Target, a Pyridoxamine 5'-phosphate oxidase family protein from the Terrabacteria group (the sequence may be one domain of it): MSQPVTADDVPARLEEYGMIAFLVTVGGDGSPKVVHVPVLWTAGSSATSPDGTSSQPAAGVFRCTPGGGTLRNLAQPGPVTLVFPPPEPGAYSMLIDGTGRVMDDESGTADLLEVSFRGGVLHRPAPAVPGDQARC
Starting minibinder, 71 residues: HRSPREKEDRLARLVLSFIREVMKEEGLTEEEYLELFREKLAEEDLSAEDREYPIRMFRAFLRQYFRSQQQ

In silico complex, binder last:
């Protein structure tokens, strides 16, 4: 029921899915928080390891400026998920897993969230008709 | 002495801040929003090369945003 999404795939997938995603974080009490925010993608050429080897495709980050509740959930860097809903009925959702880190600006304002890409999938709801194309 | 990552963060904050303002205001065209963004970006001390990324990102957002506002 899923198809992998690599960092190299992300620019093309953002053309299909748009640049507004649901961002999911988890608070210290275990409660999930979901917000709907614009995200910007940058491929991470600065992630080249010193020895020039990496088992990952080119890494990248999403950036967004969510509200204070989401930022408080990431007082320490932690896992997050971005959910891009299907662009049309019957299409796959795109789910991106990453590590969120709150970044200060020069004035010390902590309002930017960087989400380092870890992996992604296209996920389809179970078909209403048995035997429809499912990838699992 | 900003690193490439710190420059990217700063420019992304600028783009995201303006996206938020655009989403509050309705009734302008894609080109009118883009011109407002260019005017805002001109307040920054950036080379022409450094302006390419934020303009590209903002234009991509506007194109998709206006597409979603139409049927």
């Amino acid at each position: 029921m899923s198809q992998p999404v690599t960092a190299d795939d992300v620019p093309a997938r953002l053309e299909e899915y748009g640049m507004i995603a649901f961002l999911v974080t988890v608070g210290g009490d275990g409660s999930p928080k979901v917000v709907h925010v614009p995200v910007l993608w940058t491929a991470g050429s600065s992630a080249t390891s010193p020895d020039g080897t990496s088992s990952q495709p080119a890494a990248g980050v999403f950036r967004c400026t969510p509200g204070g509740g989401t930022l408080r959930n990431l007082a320490q860097p932690g896992p997050v998920t971005l959910v891009f809903p299907p662009p049309e009925p019957g299409a796959y959702s795109m789910l991106i897993d990453g590590t969120g880190r709150v970044m200060d600006d020069e004035s010390g304002t902590a309002d930017l969230l960087e989400v380092s890409f870890r992996g992604g999938v296209l996920h389809r709801p179970a078909p209403a008709v048995p035997g429809d194309q499912a990838r699992c | 002495h900003r690193s490439p990552r710190e420059k990217e963060d700063r420019l992304a904050r600028l783009v995201l801040s303006f996206i938020r303002e655009v989403m509050k205001e309705e009734g302008l065209t894609e080109e009118e929003y883009l011109e407002l963004f260019r005017e805002k970006l001109a307040e920054e001390d950036l080379s022409a090369e450094d302006r390419e990324y934020p303009i590209r990102m903002f234009r991509a957002f506007l194109r998709q945003y206006f597409r979603s506002q139409q049927q």

The site on the target mixes three kinds of surface. Its floor is greasy, built from strand residues I20, P38 and L40, with L112 further along. Charged residues surround it: R63 and R101 are positive, while E15, D111 and E114 are negative. Loops around G18, M19, T65 and M103 offer exposed backbone.

The starting binder meets this site with two helices. On helix 1, R5 forms a salt bridge with the target's E114, D9 forms one with the target's R63, and R13 forms one with the target's D111 while also hydrogen-bonding to the backbone of M103. V15, L16, I19 and M23 continue along the same helix and cover the greasy strands. On helix 3, F61 packs against the target's M19 and I20, and Q64 hydrogen-bonds to the backbone of M19. All structures and effects described here are computed, not measured, and real binding may differ.

Each mutant below is compared with the parent, the best design so far. The starting binder is the first parent.

The mutant R5->K + R13->N is expected to be a much weaker binder, so the parent stays. In the parent, both arginines sit on helix 1 and pair with acids on the target: R5 with E114, and R13 with D111. R13 also packs on D105 and L112 and hydrogen-bonds to the backbone of M103. For the mutant, the model finds no placement it can trust, so no new contacts can be read. Lysine keeps the positive charge at position 5, but asparagine removes it at 13, and losing the charge that faces D111 is a likely part of the problem. The two substitutions are not separated here.

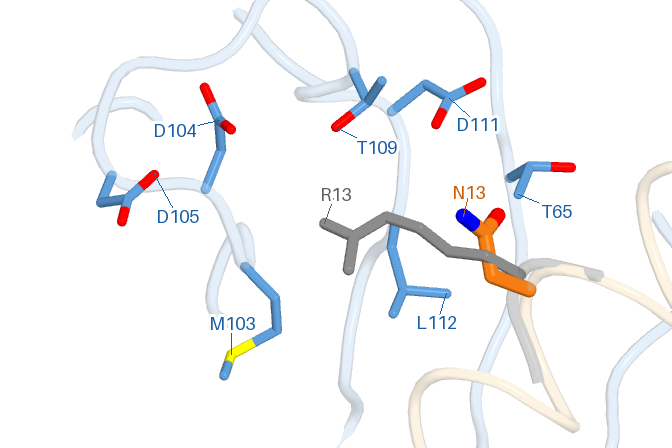
Close-up of R13->N, with the old side chain in gray, the new one in orange and the target's residues, including M103, D105, D111 and L112, in blue. In every panel, a dashed line is a polar contact in that particular model; only those that persist from model to model count as bonds in the text.

Next comes R13->L + L16->H + Y53->F. Predicted binding is far weaker, and the parent is kept. R13 again gives up its links to the target's D111 and M103. L16, one helical turn further along, packs on the target's P38, L40, R63 and C64 in the parent. Y53, on helix 3, only grazes L40, W41 and T42. The mutant's position on the target is too uncertain to show what replaces these contacts. Leucine is greasy but uncharged, so it probably cannot stand in for arginine beside D111; what the other two substitutions contribute stays open.

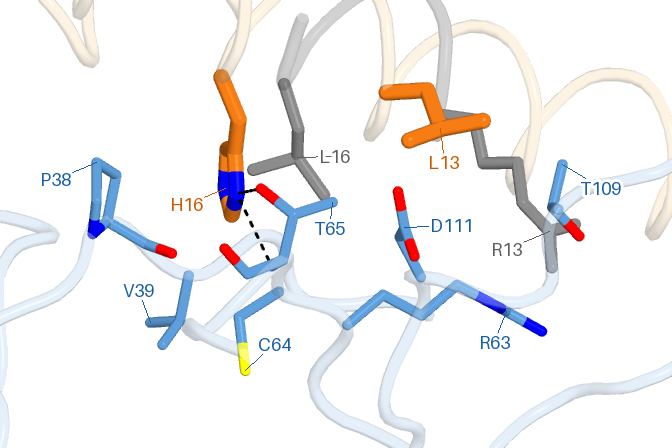
Close-up of R13->L and L16->H, with the target's P38, R63, C64 and D111 among the residues drawn.

The mutant R13->I + L16->M + R20->K follows, and its predicted affinity decreases sharply. The parent does not change. Isoleucine takes the place of the arginine that pairs with the target's D111, methionine replaces the leucine lying over P38, L40, R63 and C64, and lysine replaces an arginine that makes only slight contact with the target's T65. Once more the model cannot settle on a binding position. The shared feature with the earlier mutants is an uncharged residue at 13, which plausibly hurts next to an acid. Methionine is still greasy, so the contacts give no clear verdict on position 16.

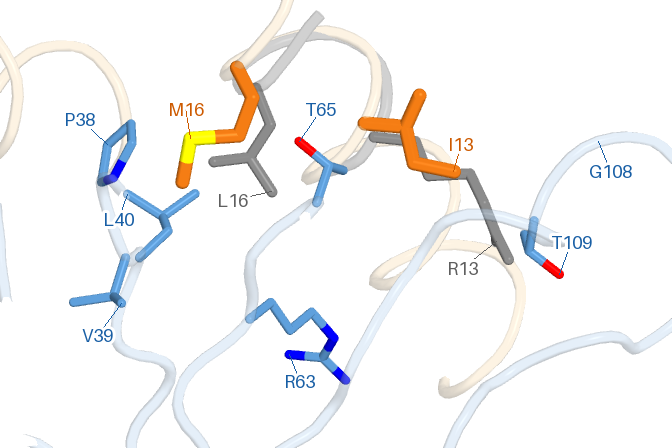
Close-up of R13->I and L16->M, with the target's P38, L40, R63 and T65 among the residues drawn.

In the next mutant, L16->K + F61->Y, predicted binding is strongly reduced, and the parent remains. L16 lies in the greasy middle of helix 1's footprint, against the target's P38, L40, R63 and C64. F61, on helix 3, packs on the target's M19 and I20. No dependable arrangement emerges for the mutant, so the fate of either contact is unknown. Lysine brings a positive charge to a greasy patch that also holds the target's positive R63, which probably suits it badly. Whether tyrosine at 61 adds to the loss cannot be told from this pair.

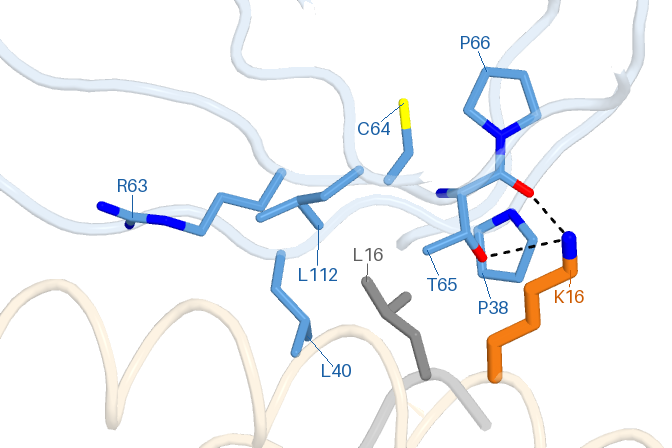
Close-up of L16->K, with the target's P38, L40, R63 and C64 among the residues drawn.

The single substitution Y53->F comes next, and predicted binding is improved. This mutant becomes the new parent. Position 53 is on helix 3, at the edge of the interface. The tyrosine lightly touches the target's L40, W41 and T42; the phenylalanine still touches W41 and T42, just as lightly, and no longer reaches L40. The change removes one hydroxyl group and keeps the aromatic ring. Contacts this faint do not explain the gain.

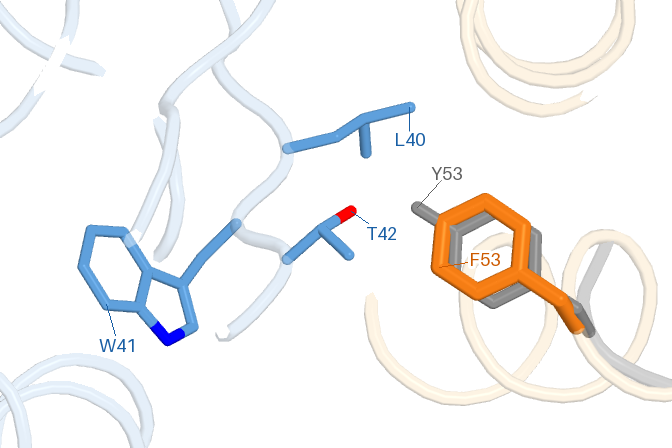
Close-up of Y53->F beside the target's L40, W41 and T42.

R13->M + A60->E is then tried on the new parent. It is expected to be a much weaker binder, and the parent stays. This time the model does place the mutant, so the exchange can be followed. R13 had its salt bridge with the target's D111, its hydrogen bond to the backbone of M103, and packing on D105 and L112. M13 packs on the target's T65, T109 and L112 instead, a greasy contact without the charge pairing, which is a likely cost. At position 60 on helix 3, alanine lightly touches M19, and glutamate lightly touches E15 and M19. Elsewhere, the binder's R2 loses a salt bridge with the target's E106, E8 loses one with R63, and Q64 no longer packs on M19. The share owed to A60->E is unresolved.

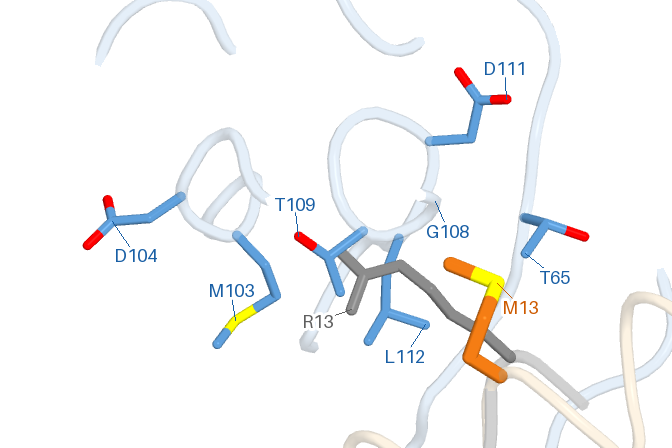
Close-up of R13->M, with the target's T65, M103, T109, D111 and L112 among the residues drawn.

The mutant R5->E + F61->W has a far lower predicted affinity, and the parent is unchanged. In the parent, R5 forms a salt bridge with the target's E114, although the target's positive R101 is also close by. F61 packs on the target's M19 and I20. The model gives no reliable position for the mutant. Glutamate at 5 turns an attraction to E114 into a meeting of two negative charges, a plausible source of the loss. The tryptophan cannot be judged from this combination.

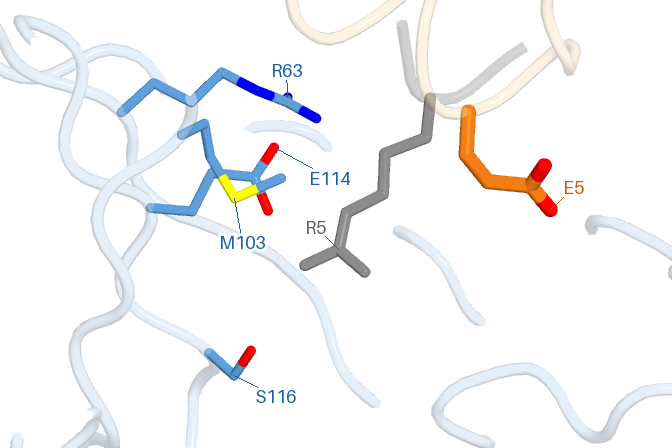
Close-up of R5->E, the mutant laid onto the parent's pose, with the target's R63, M103 and E114 among the residues drawn.

With D9->N + Y65->E, predicted binding is much weaker, and the parent holds its place. D9, on helix 1, forms a salt bridge with the target's R63 and packs on L112, while sitting uncomfortably near the negative E114. Asparagine keeps the packing on L112 and makes a hydrogen bond to R63, so charge pairing is traded for a polar contact. Residue 65, on helix 3, has no steady contact with the target before or after. Beyond these positions, R20 gains a hydrogen bond to the backbone of the target's T65, and Q64 loses its packing on M19. These changes do not account for so large a drop, nor do they say which substitution matters.

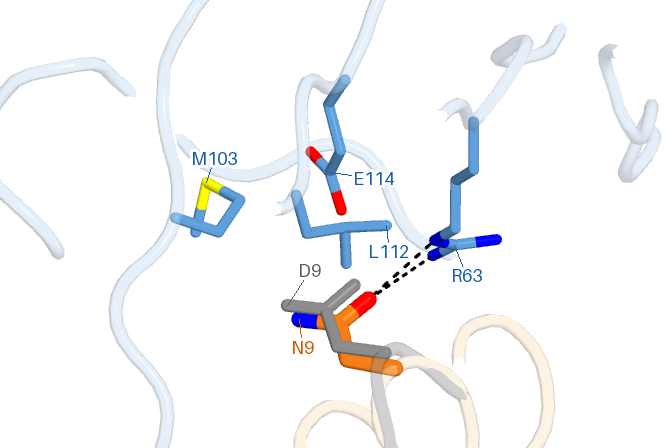
Close-up of D9->N, with the target's R63, M103, L112 and E114.

Y65->E is now made alone, and predicted binding is again strongly reduced. The parent stays as it is. This one substitution is therefore enough for a large predicted loss, which leaves D9->N without a verdict of its own. The side chain at 65 still makes no steady contact with the target, yet the binder shifts on the surface: M57 starts to pack on the target's M19, and Q64 stops doing so. Tyrosine is aromatic while glutamate is negatively charged, but the contacts do not show how that swap causes the shift.

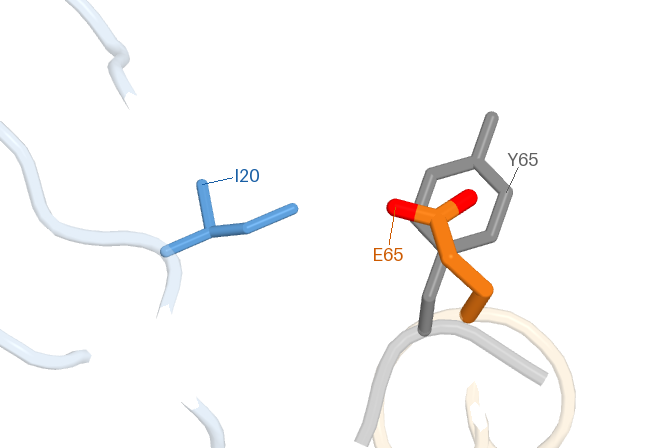
Close-up of Y65->E, the parent binder laid onto the mutant's pose, with the target's I20.

The mutant F61->W + Q64->I is expected to be a much weaker binder, leaving the parent in place. Both positions are on helix 3 and face the target's first loop and strand. F61 packs on M19 and I20, while Q64 packs on M19 and hydrogen-bonds to the backbone of L14. The mutant has no trustworthy modelled position, so any new contacts are unknown. Isoleucine cannot make the side-chain hydrogen bond that glutamine makes, but this alone does not establish the cause, and the two substitutions are not separated.

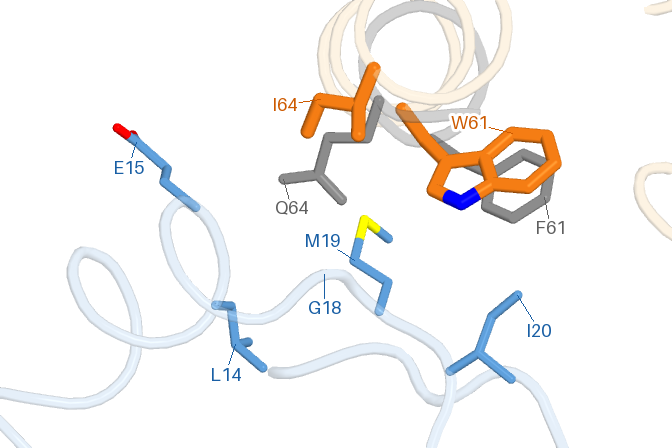
Close-up of F61->W and Q64->I, the mutant laid onto the parent's pose, with the target's L14, E15, M19 and I20 among the residues drawn.

R20->K + F61->W + S68->K comes next. Predicted affinity increases, and the mutant becomes the new parent. On helix 3, F61 packs on the target's M19 and I20; W61 keeps both, extends to P38 and L40, and adds a hydrogen bond to the backbone of M19. Tryptophan's larger aromatic surface probably suits this greasy patch. K20, on helix 1, retains the hydrogen bond to the target's T65 that R20 had and adds one to that residue's backbone. K68, where serine had no steady contact, hydrogen-bonds to the backbone of the target's Y17. Nearby, Q64 now packs on E15 and Y65 on I20, while L16 gives up P38. The gain belongs to the set of three, since none is tested alone.

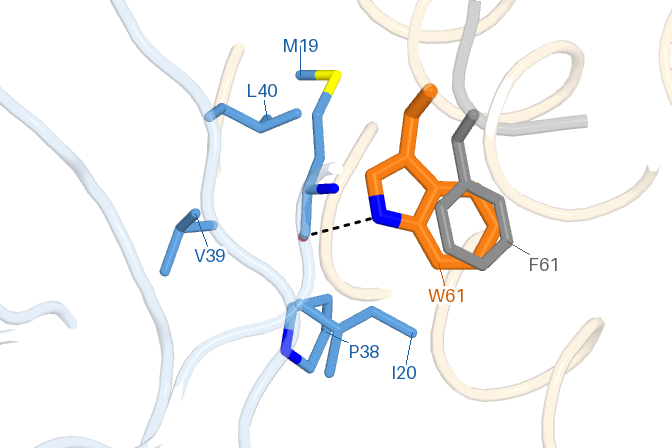
Close-up of F61->W, with the target's M19, I20, P38 and L40 among the residues drawn.

On this parent, Q64->I is made by itself. Predicted binding is far weaker, and the parent does not move. Q64 packs on the target's E15 and M19 beforehand. With isoleucine there, the model loses confidence in where the binder sits, so a before-and-after comparison is not possible. Isoleucine is greasier than glutamine and could in principle pack on M19, so the known contacts do not explain the size of the loss.

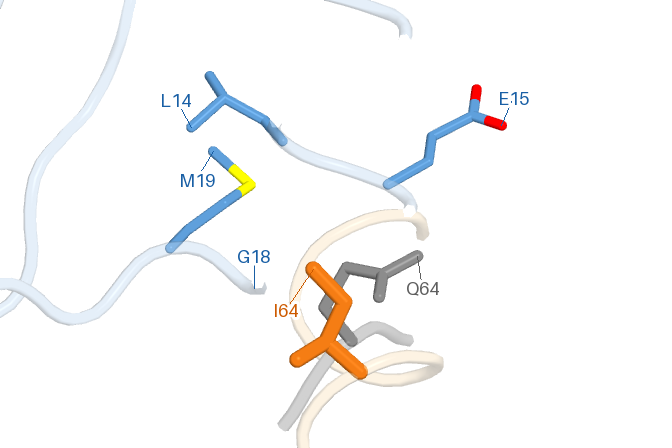
Close-up of Q64->I, the mutant laid onto the parent's pose, with the target's L14, E15, G18 and M19.

The mutant A12->S + L16->H shows a large drop in predicted affinity, and the parent is retained. A12 is a small residue on helix 1 that packs on the target's R63. L16 now covers the target's L40, R63, C64 and T65. The mutant's placement is unclear, and neither contact can be traced. Histidine is more polar than leucine and probably fits poorly over this largely greasy contact, though serine at 12 changes at the same time and may also matter.

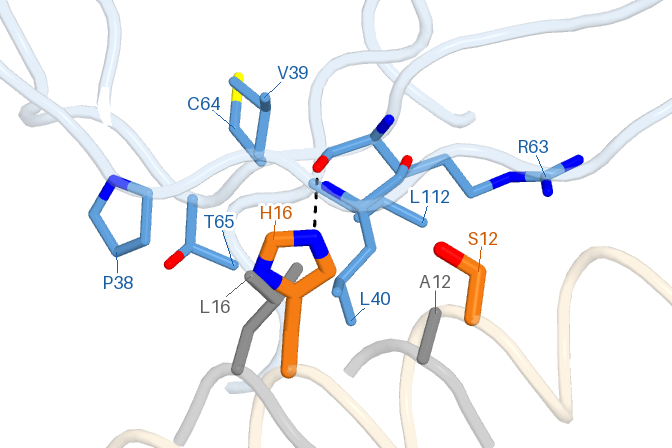
Close-up of A12->S and L16->H, with the target's L40, R63, C64 and T65 among the residues drawn.

D9->K + A12->I + V15->H alters three helix 1 positions. Predicted binding is greatly reduced, and the parent stays. D9 forms a salt bridge with the target's R63 and packs on L112 and E114; A12 packs on R63; V15 packs on L40. The model offers no firm position for the mutant. Lysine at 9 sets a positive charge where a negative one had paired with R63, a likely source of repulsion. Isoleucine at 12 and histidine at 15 may contribute as well, but their effects cannot be pulled apart.

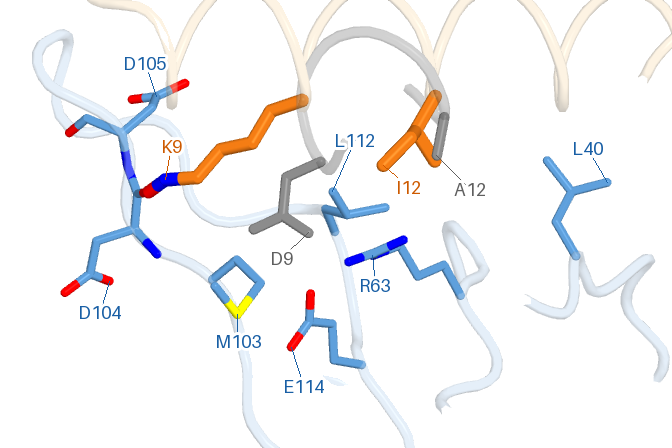
Close-up of D9->K and A12->I, with the target's R63, L112 and E114 among the residues drawn.

The mutant E8->R + I19->L + M57->V is expected to be a much weaker binder, so the parent is kept. E8 forms a salt bridge with the target's R63, I19 packs on P38, and M57, on helix 3, packs on L40. How the mutant would sit is left unsettled by the model. Arginine at 8 would face the target's R63 with a matching positive charge, which probably counts against it. The other two substitutions exchange one greasy side chain for another, and their part in the loss is unknown.

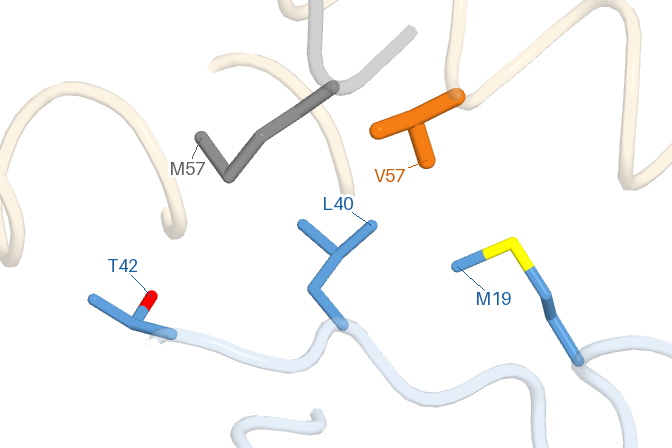
Close-up of M57->V, with the target's M19, L40 and T42.

In V15->Q + Q64->M, predicted binding is again much weaker, and the parent stands. V15 packs on the target's L40 from helix 1, and Q64 packs on E15 and M19 from helix 3. The mutant yields no pose firm enough to interpret. Glutamine is polar and is likely a poorer partner than valine for L40. Methionine at 64 could also be involved, and this pair does not say how much.

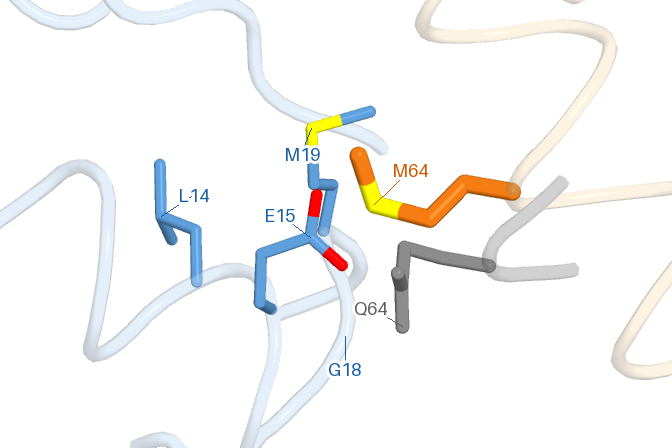
Close-up of Q64->M, with the target's L14, E15, G18 and M19.

A60->N + Q64->I returns to helix 3. Predicted binding is stronger, and this mutant becomes the new parent. A60 lightly touches the target's M19; N60 lightly touches both E15 and M19. I64 keeps the packing that Q64 had on E15 and M19 and adds G18. Around them, M23 packs on the target's I20, R67 forms a salt bridge with E15, and K68 packs on Y17, while A12 loses its packing on R63 and F53 its packing on T42. Q64->I alone, on the same parent, gives a large predicted loss, so the benefit depends on the pairing with A60->N. The new salt bridge joins opposite charges and may help, but why asparagine makes the difference is not clear from its faint contacts.

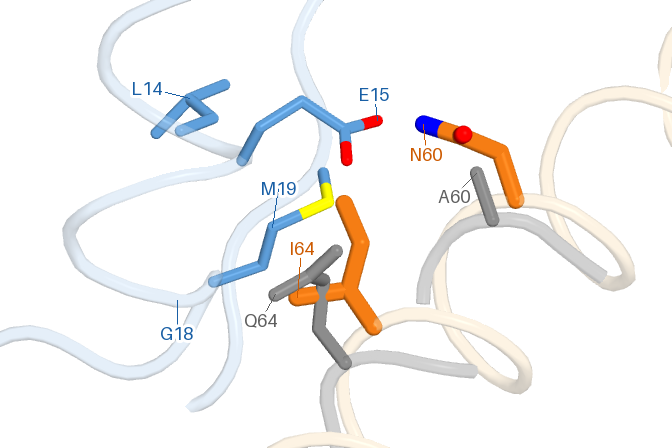
Close-up of A60->N and Q64->I, with the target's L14, E15, G18 and M19.

This last mutant is the best design overall, and it is predicted to bind far more strongly than the starting binder. It carries R20->K, Y53->F, A60->N, F61->W, Q64->I and S68->K.
Final design: HRSPREKEDRLARLVLSFIKEVMKEEGLTEEEYLELFREKLAEEDLSAEDREFPIRMFRNWLRIYFRKQQQ

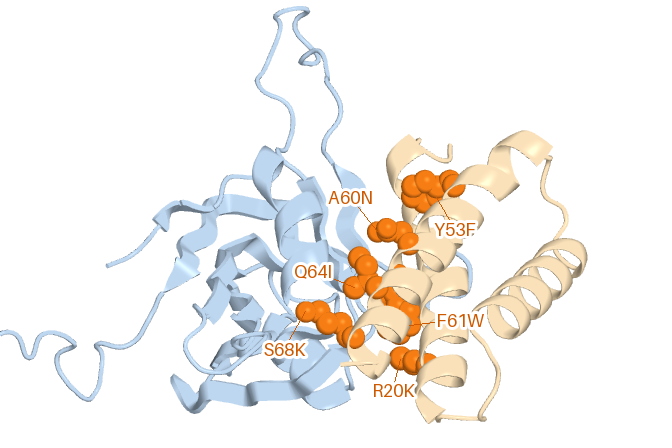
The whole final complex, with the target in pale blue, the binder in pale orange and the side chains that differ from the start shown as orange spheres.

Taken together, the predictions favor a binder that matches this target's charges along one helix and fills its greasy groove with two. On helix 1, they favor a positive residue at 5 facing the target's E114 and arginine at 13 facing D111, with negative residues at 8 and 9 facing R63. Every mutant that changes 5, 8, 9 or 13 is predicted to do much worse, though always alongside other substitutions, so these remain strong suggestions. Positions 15, 16, 19 and 23 supply greasy contacts to I20, P38 and L40; polar replacements at 15 and 16 appear only in mutants with large predicted losses, and so does methionine at 16.

On helix 3, a broad aromatic at 61 looks well suited to M19, I20, P38 and L40, but tryptophan gains only in the company of lysines at 20 and 68. Those lysines can reach the backbone of T65 and of the E16-Y17 stretch. Isoleucine at 64 is favored only together with asparagine at 60. Position 65 should stay tyrosine rather than glutamate, the clearest warning here because that substitution fails alone. What to avoid, then, is a reversed charge beside R63 or E114, an uncharged residue opposite D111, a polar side chain over the greasy strands, and any assumption that a substitution that helps in one combination will help in another.